Stepwise mutation of a nanobody against an Escherichia coli fimbrial biogenesis chaperone

The surface covered by the binder, on a fimbrial biogenesis chaperone from Escherichia coli, was made up of strands and adjoining loops, with hydrophobic side chains interspersed among charged and polar ones. The binder was a nanobody (VHH) of 114 residues. All structures and binding effects described here were computed, and none was measured.

Target sequence: MYLDTTRVIFDSNDLSTRVKFNNNTDKNWLLRAWVSDYNSKNKNDNFIITPPLYKISANESFQFKIDKLKENFPNDRESIFHINVMAIPPITNDEKDSNNAVQFAINTRIKLIYRPHKINNKNQVSDAYKNLKITSSKETLTVSNPSPYYITMNDVKINGKNITSIKDFMVSPFSTLIIPEKNAKTISYSTINDYGGETPIQNIKL

Starting nanobody: QVQLVESGGGLVQVGGSLRLSCVVSGSVPDLILMGWYRQAPGKRREMVADIFEDGLPAYAGSVKGRFTISRDNAKKTSYLQMNNVKPEDTGVYYCRLLSSGTYWGQGTQVTVSS

In silico complex, binder last:
């Protein structure tokens, strides 16, 4: 089961957008869909997903509508949230004979990025992905984002090695990400574009 | 130890009302979904109603408009208000909790008499 994209860009001039959920399983599921704050599961009241509940059939695809309810966002930078779709498994008679809880809810979660229309320019967005400022010290590596966009780094290798010290390589607008890697001499990375694709790998000597 | 304890079952006349309660005891990380399921003799267990932590309910078509599910998060309790009951509502009613796994109560008998 999956959403048709890994992120949704919501232009401030739009009233709504859509995202497609795909049930590639042989089971029916009850779907619950909502927008949350980025760092929590708490429902965010700036958006609503319709319908909030949907019984999806085996091998069905279904589109959710995401409506903007409030416009109290900064106009000079992106705001970020999550789209959540929880799949509740079907109940069978065999499961009443056991308190063995083998059934789990499956939560599919992607980024919802609210972008002010004035900064929704393809060239400016593309240039921002190239303009991270990276500096190294004895203790840490610092990634500075001078742009108004959230930038997600991917396939990050420092001194030729994959990094396990942090899990989220997203740099907030006008902010820095500190990576606790000592004596970094090289870094390579790609970024994730608006369509969920990888940008060309950048290789940087520090 | 997680335990679900139903109460409020019994005998009720056709067209009457009954209120079921389910109390969750023990330590669970999240009370994601609380629900009521029922099983008549010789039949499969069927969903009656579910309610999410924010109060969003879902109902089986056979009970919509007659039954109301609610929950009190502070008391870790769900309620099923059964109105205008019919003979086909007779069965054992089970409380269900979805949290880190699925948990069931022992069941409470509801018998609708004509």
């Amino acid at each position: 089961m999956y959403l048709d994209t890994t992120r949704v860009i919501f232009d401030s001039n739009d009233l709504s957008t859509r995202v497609k959920f795909n049930n590639n399983t042989d089971k029916n599921w009850l779907l619950r869909a909502w927008v949350s704050d980025y760092n929590s599961k708490n429902k965010n009241d700036n958006f609503i997903i319709t319908p909030p509940l949907y019984k999806i059939s085996a091998n069905e695809s279904f589109q959710f509508k995401i409506d903007k309810l409030k416009e109290n966002f900064p106009n000079d930078r992106e705001s970020i949230f999550h789209i959540n779709v929880m799949a509740i498994p079907p109940i069978t008679n065999d499961e009443k004979d056991s308190n063995n809880a083998v059934q789990f809810a499956i939560n599919t979660r992607i980024k919802l990025i609210y972008r002010p229309h004035k900064i929704n320019n393809k060239n400016q967005v593309s240039d921002a992905y190239k303009n991270l400022k990276i500096t190294s010290s004895k203790e840490t590596l610092t990634v500075s984002n001078p742009s108004p966009y959230y930038i997600t780094m991917n396939d990050v290798k420092i001194n030729g090695k994959n990094i396990t010290s942090i899990k989220d390589f997203m740099v907030s607008p006008f902010s820095t990400l500190i990576i606790p890697e000592k004596n970094a001499k090289t870094i390579s990375y790609s970024t994730i574009n608006d369509y969920g694709g990888e940008t060309p790998i950048q290789n940087i000597k520090l | 130890q997680v335990q679900l304890v139903e109460s409020g079952g019994g005998l009720v006349q056709v067209g009457g009302s009954l209120r079921l309660s389910c109390v969750v005891s023990g330590s669970v990380p999240d009370l994601i979904l609380m629900g009521w399921y029922r099983q008549a003799p010789g039949k499969r267990r069927e969903m009656v109603a579910d309610i999410f932590e924010d109060g969003l309910p879902a109902y089986a078509g056979s009970v919509k408009g007659r039954f109301t599910i609610s929950r009190d998060n502070a008391k870790k309790t769900s309620y099923l208000q059964m109105n205008n009951v019919k003979p086909e509502d007779t069965g054992v009613y089970y409380c269900r909790l979805l949290s880190s796994g699925t948990y069931w109560g022992q069941g409470t008998q509801v018998t609708v008499s004509s």

Residues are numbered sequentially along each chain, without an antibody numbering scheme. All mutations were in the binder, and each step was compared with the template, the best design up to that point.

Step 1. A58D was made in CDR2 of the starting design, which had no reliable pose from which to read the contacts of A58. The mutation was predicted to strengthen binding, and the variant became the template. D58 rested against target L53. Its longer side chain may have helped settle CDR2 on that strand, although no salt bridge appeared to explain a preference for an acid.

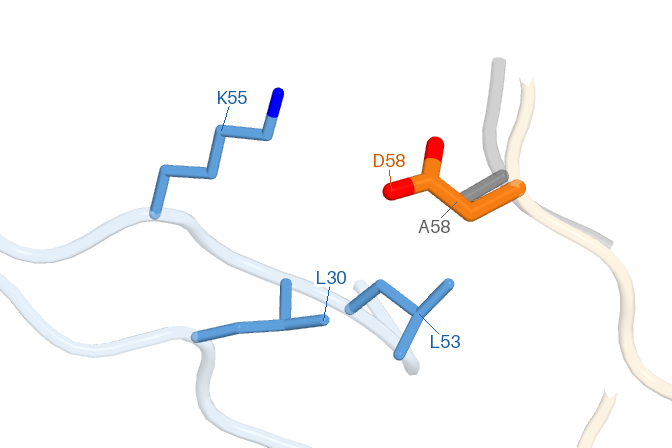
A58D beside target L30, L53 and K55, with the old side chain in gray, the new one in orange and target residues in blue. These views use one predicted model apiece and draw its polar contacts as dashes; the text follows the consensus of the predictions, so the two can differ.

Step 2. D54Y replaced a CDR2 aspartate that formed a salt bridge with target R32. The result was a large predicted loss, and D54 was retained. The variant could not be placed confidently on the target, probably because a bulky, neutral tyrosine could not supply the charge that paired with the arginine.

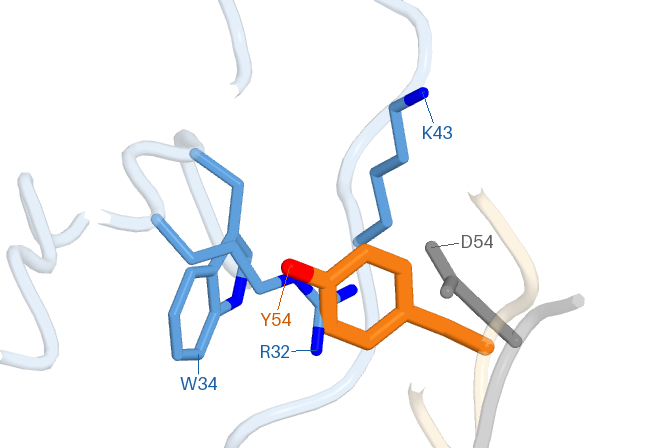
D54Y overlaid on the template's pose, with target R32, W34 and K43.

Step 3. T102L altered a CDR3 threonine that lay against target Q103. The variant came out behind in the prediction and was set aside. Its pose was uncertain. Leucine is larger and lacks the hydroxyl, so it may have been a poor neighbour for the polar glutamine.

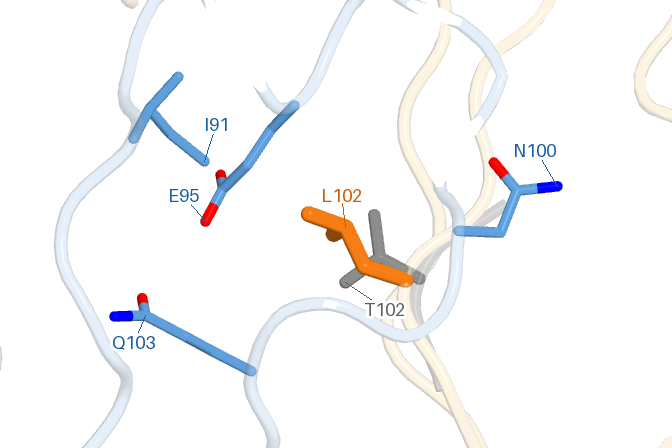
T102L with target I91, E95, N100 and Q103.

Step 4. L98F changed a CDR3 leucine whose only target partner was I88. The variant was superior by the score and was carried forward. F98 spread across target I88, P89, Q103, F104 and A105. Elsewhere, binder L56 gained contact with target P52, and binder G101 made a backbone-to-backbone hydrogen bond with target Q103. The broad ring apparently covered this largely nonpolar patch more fully and helped seat the loop.

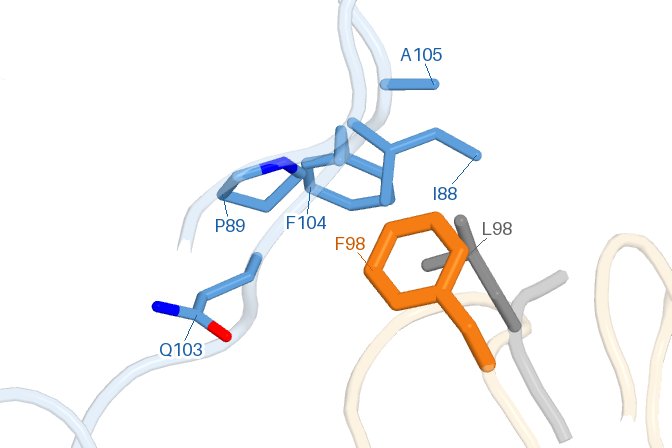
L98F with target I88, P89, Q103, F104 and A105.

Step 5. S100R/T102N changed two CDR3 residues: S100 leaned on target F104, while T102 now only grazed target Q103. The pair gave a predicted gain, and both mutations entered the template. R100 kept the contact with F104, and N102 packed against target I91 and hydrogen-bonded to Q103. An amide could plausibly satisfy the glutamine where leucine had not, and arginine offers an aromatic ring more surface than serine does, but the two contributions were not separated.

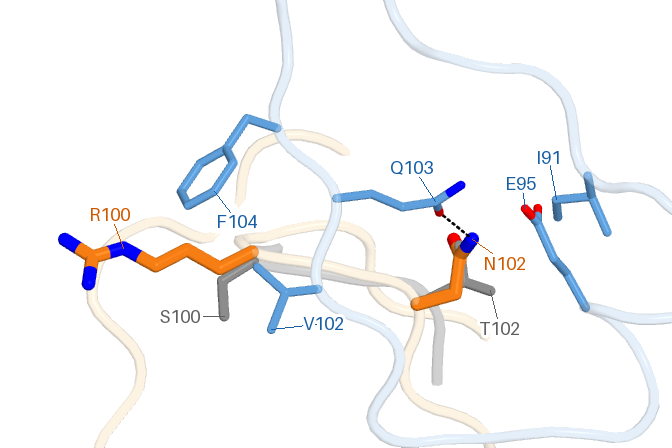
S100R/T102N with target I91, E95, V102, Q103 and F104.

Step 6. F98S removed the ring that spanned target I88, P89 and Q103 to A105. Predicted binding weakened sharply, so F98 stayed. No dependable pose remained, as might be expected if a small polar side chain left the hydrophobic patch uncovered.

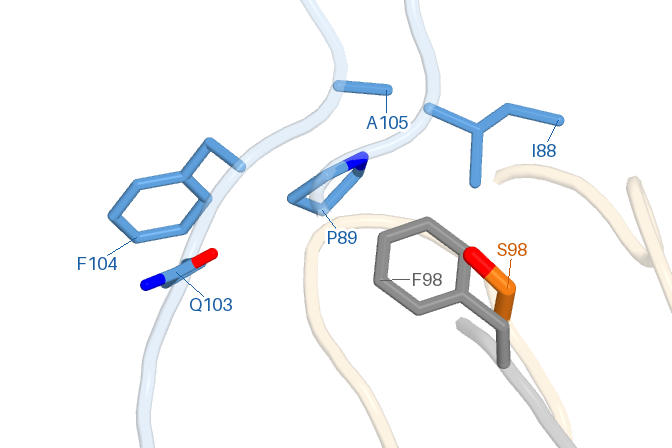
F98S with target I88, P89, Q103, F104 and A105.

Step 7. D58G deleted the side chain that lay on target L53. The variant fell far behind in the prediction and was discarded. G58 made no lasting contact, and binder L56 lost its packing against target R32. The missing side chain, perhaps together with the flexibility of glycine, seemed to loosen CDR2 beyond the mutated position.

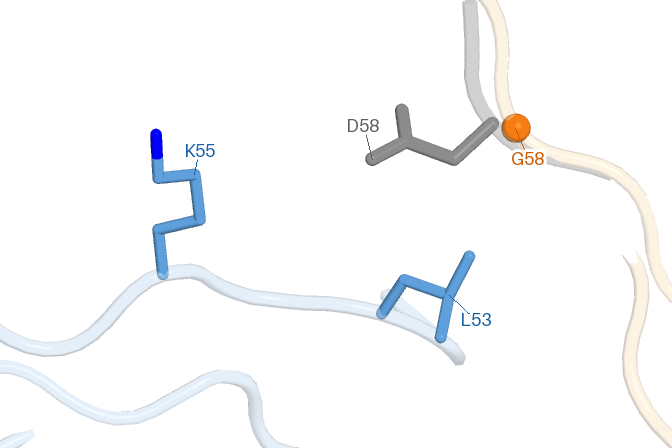
D58G with target L53 and K55.

Step 8. L56F/F98M combined mutations in CDR2, where L56 contacted target R32, P52 and L53, and in CDR3, where F98 covered the patch around target I88. The double mutant was far inferior by the score, and neither mutation was kept. F56 preserved the leucine's partners. M98 still reached target P89, F104 and A105 but no longer I88 or Q103, and the backbone bond from binder G101 to Q103 disappeared. These losses suggested that a flexible methionine filled the site less well than the ring, although F56 may have shared the cost.

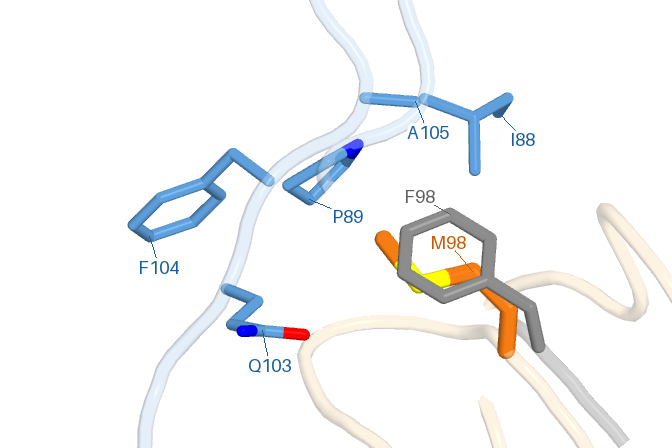
F98M with target I88, P89, Q103, F104 and A105.

Step 9. D54Y was tested again, now in the template carrying the CDR3 mutations, where D54 still paired with target R32. Once more the predicted loss was large, and the template stood. The pose again became unreliable, suggesting that the added CDR3 contacts could not make up for the salt bridge.

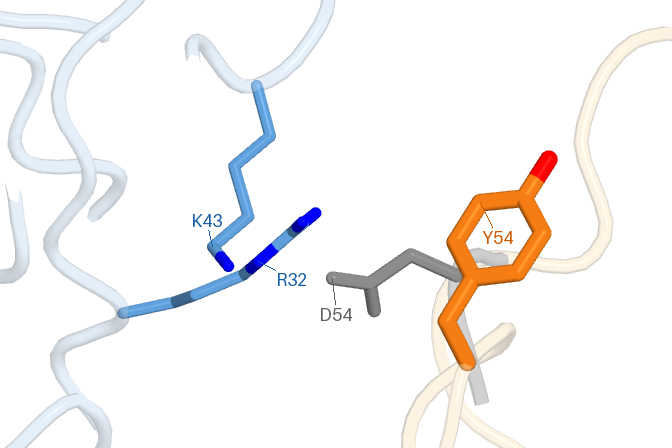
D54Y with target R32 and K43.

Step 10. L56S shortened the CDR2 leucine that sat against target R32, P52 and L53. It was predicted to weaken binding greatly and was dropped. The variant had no well-defined placement. Serine was probably too small and polar to cover the proline, the leucine and the aliphatic stem of the arginine.

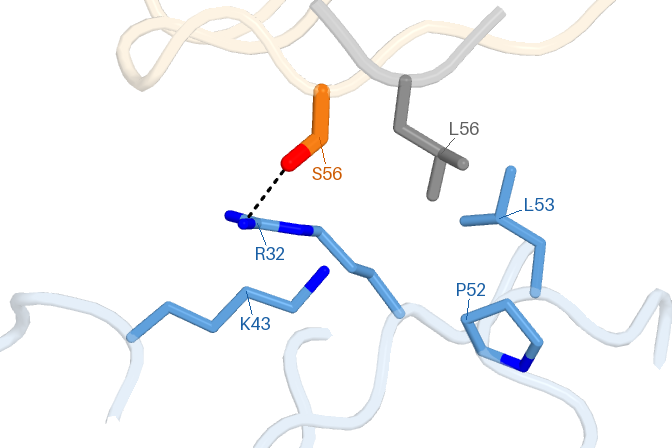
L56S with target R32, K43, P52 and L53.

Step 11. E53P/R100Q changed binder E53 in CDR2, which had no stable target contact, and R100, which lay on target F104. The variant came out about level in the prediction, so the template was unchanged. P53 likewise stayed clear of the target. Q100 kept the F104 contact and made a backbone-to-backbone hydrogen bond with target Q103, while binder I32 lost contact with target M86. A positive charge at position 100 therefore appeared dispensable, unless the two mutations offset each other.

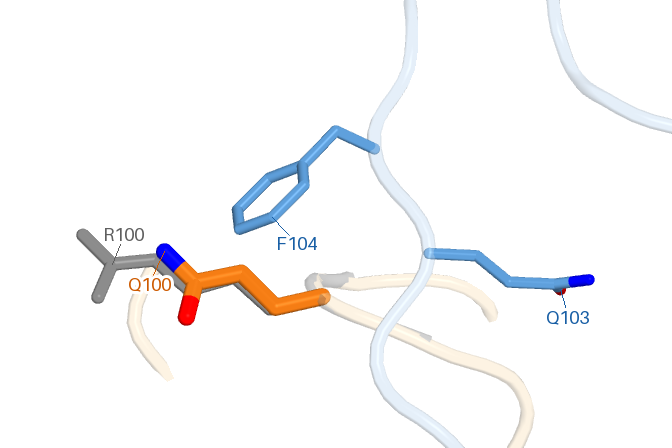
R100Q with target Q103 and F104.

Step 12. L31M/E53P altered one residue in CDR1 and one in CDR2, neither of which touched the target consistently. This pair came out ahead in the prediction and became the template. M31 and P53 made no persistent target contacts either, so the contacts did not explain the gain. Proline may have stiffened CDR2, but it had also been present in the neutral step 11, and neither mutation was tested alone.

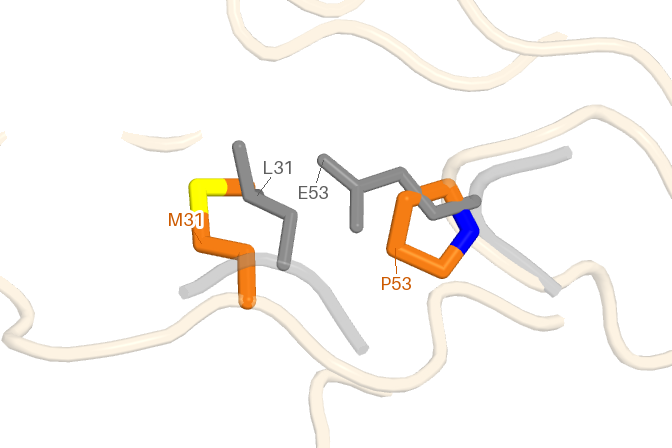
L31M/E53P, with no target residue near enough to be drawn.

Step 13. L56H/N102L replaced L56, now in contact with target R32 and L53, and N102, which packed against target I91 and hydrogen-bonded to Q103. A large predicted loss followed, and both mutations were rejected. The pose was indeterminate. Leucine at 102 could not make the side-chain hydrogen bond and had fared poorly in step 3, while histidine brought polarity to a packing position, so either could have been responsible.

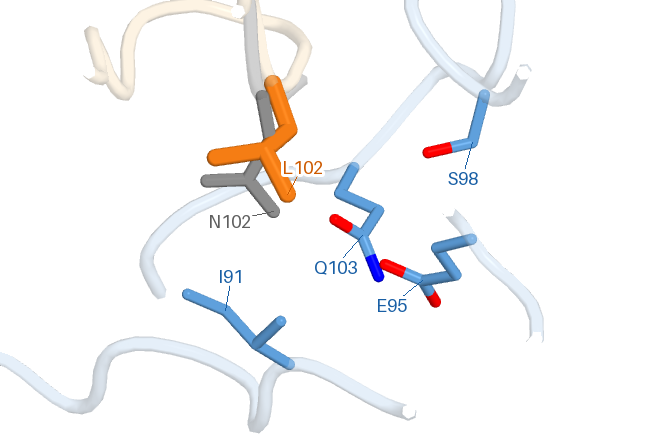
N102L overlaid on the template's pose, with target I91, E95, S98 and Q103.

Step 14. F52I exchanged a CDR2 phenylalanine that bridged target R32, L53 and I88. The variant was much inferior by the score, and F52 was kept. No convincing pose was obtained. Hydrophobicity alone seemed insufficient, since the shorter, branched isoleucine probably could not span all three partners or present a flat face to the arginine.

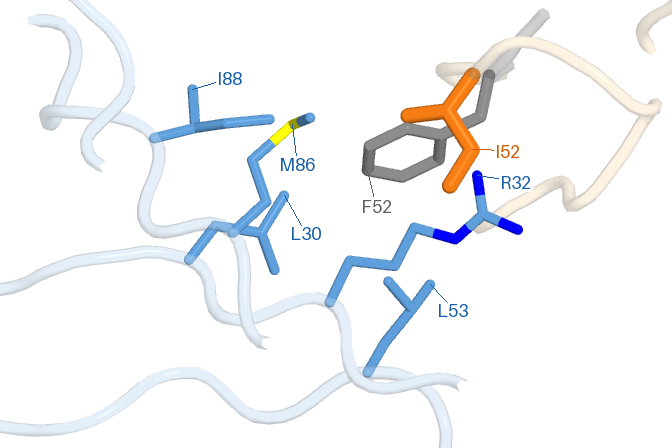
F52I overlaid on the template's pose, with target L30, R32, L53, M86 and I88.

Step 15. F98Q put an amide in place of the ring lying over target I88, P89, Q103, F104 and A105. Binding was predicted to be far weaker, and the template was retained. Q98 touched only I88, and the backbone bond between binder G101 and target Q103 was lost. A new hydrogen bond from framework R45 to the backbone of target K96 did not compensate. Together with the leucine, serine and methionine variants, this pointed to a need for a broad nonpolar side chain.

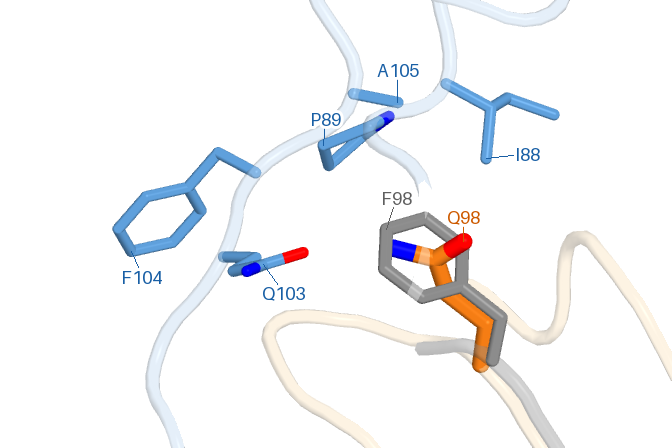
F98Q with target I88, P89, Q103, F104 and A105.

Step 16. I32M/R96L changed binder I32 in CDR1, which only brushed target M86, I88 and A105, and R96 in CDR3, which lay against target I91. The pair finished far behind in the prediction and was not adopted. Its placement was unresolved. Leucine may have lacked the arginine's reach, or methionine may have crowded the edge of the hydrophobic patch, but the effects could not be told apart.

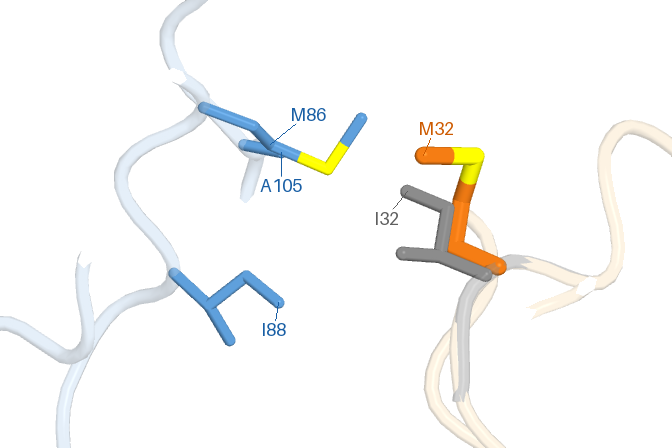
I32M overlaid on the template's pose, with target M86, I88 and A105.

Step 17. L56Y/G101T replaced L56, adjacent to target R32 and L53, and G101, whose backbone bonded to that of target Q103. The predicted loss was severe, and the template remained. The variant lacked a trustworthy pose. A branched threonine may have disturbed a backbone conformation that suited glycine, and tyrosine may have been too bulky at 56, though neither explanation was tested separately.

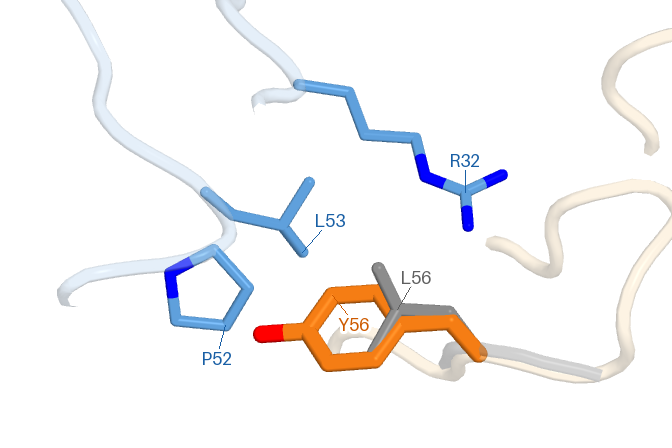
L56Y overlaid on the template's pose, with target R32, P52 and L53.

The best design overall was that of step 12, carrying L31M/E53P/A58D/L98F/S100R/T102N. It was far superior to the starting nanobody by the score, and its interface was predicted with moderate confidence.

Final nanobody: QVQLVESGGGLVQVGGSLRLSCVVSGSVPDMILMGWYRQAPGKRREMVADIFPDGLPDYAGSVKGRFTISRDNAKKTSYLQMNNVKPEDTGVYYCRLFSRGNYWGQGTQVTVSS

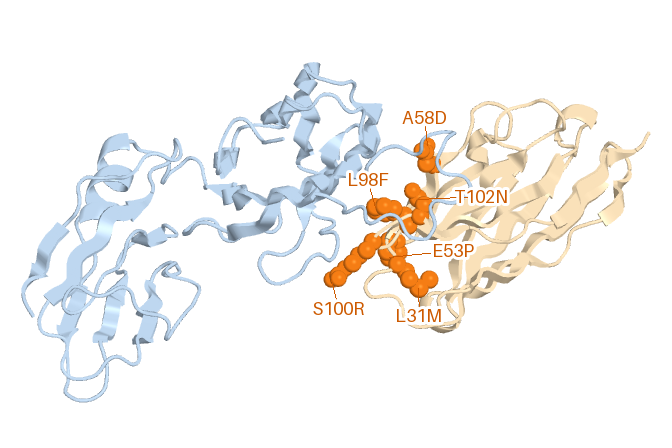
The final complex, with the target in pale blue, the binder in pale orange and side chains that differ from the start as orange spheres.

The predictions favored a binder that held two neighbouring regions of the target. On the patch formed by target I88, P89 and Q103 to A105, they favored an aromatic ring at binder position 98, with L33 also contacting I88. The adjoining CDR3 backbone bonded to target Q103 through R100 and G101, and the preferred designs had a small amide at 102, with either arginine or glutamine appearing acceptable at 100. Binder R96, N102 and framework Y37 and W104 surrounded target I91, although the framework contacts were never varied.

Around target R32 and L53, the predictions favored an aromatic ring at binder position 52, an acid at 54 for the salt bridge, leucine at 56 and aspartate rather than alanine or glycine at 58. They disfavored giving up either ring, exchanging the acid at 54 for tyrosine, or placing serine at 56 or leucine at 102. Ring-bearing residues at 56, threonine at 101 and the I32M/R96L pair also accompanied large predicted losses, but only in double mutants, so the case against each individual mutation was less certain.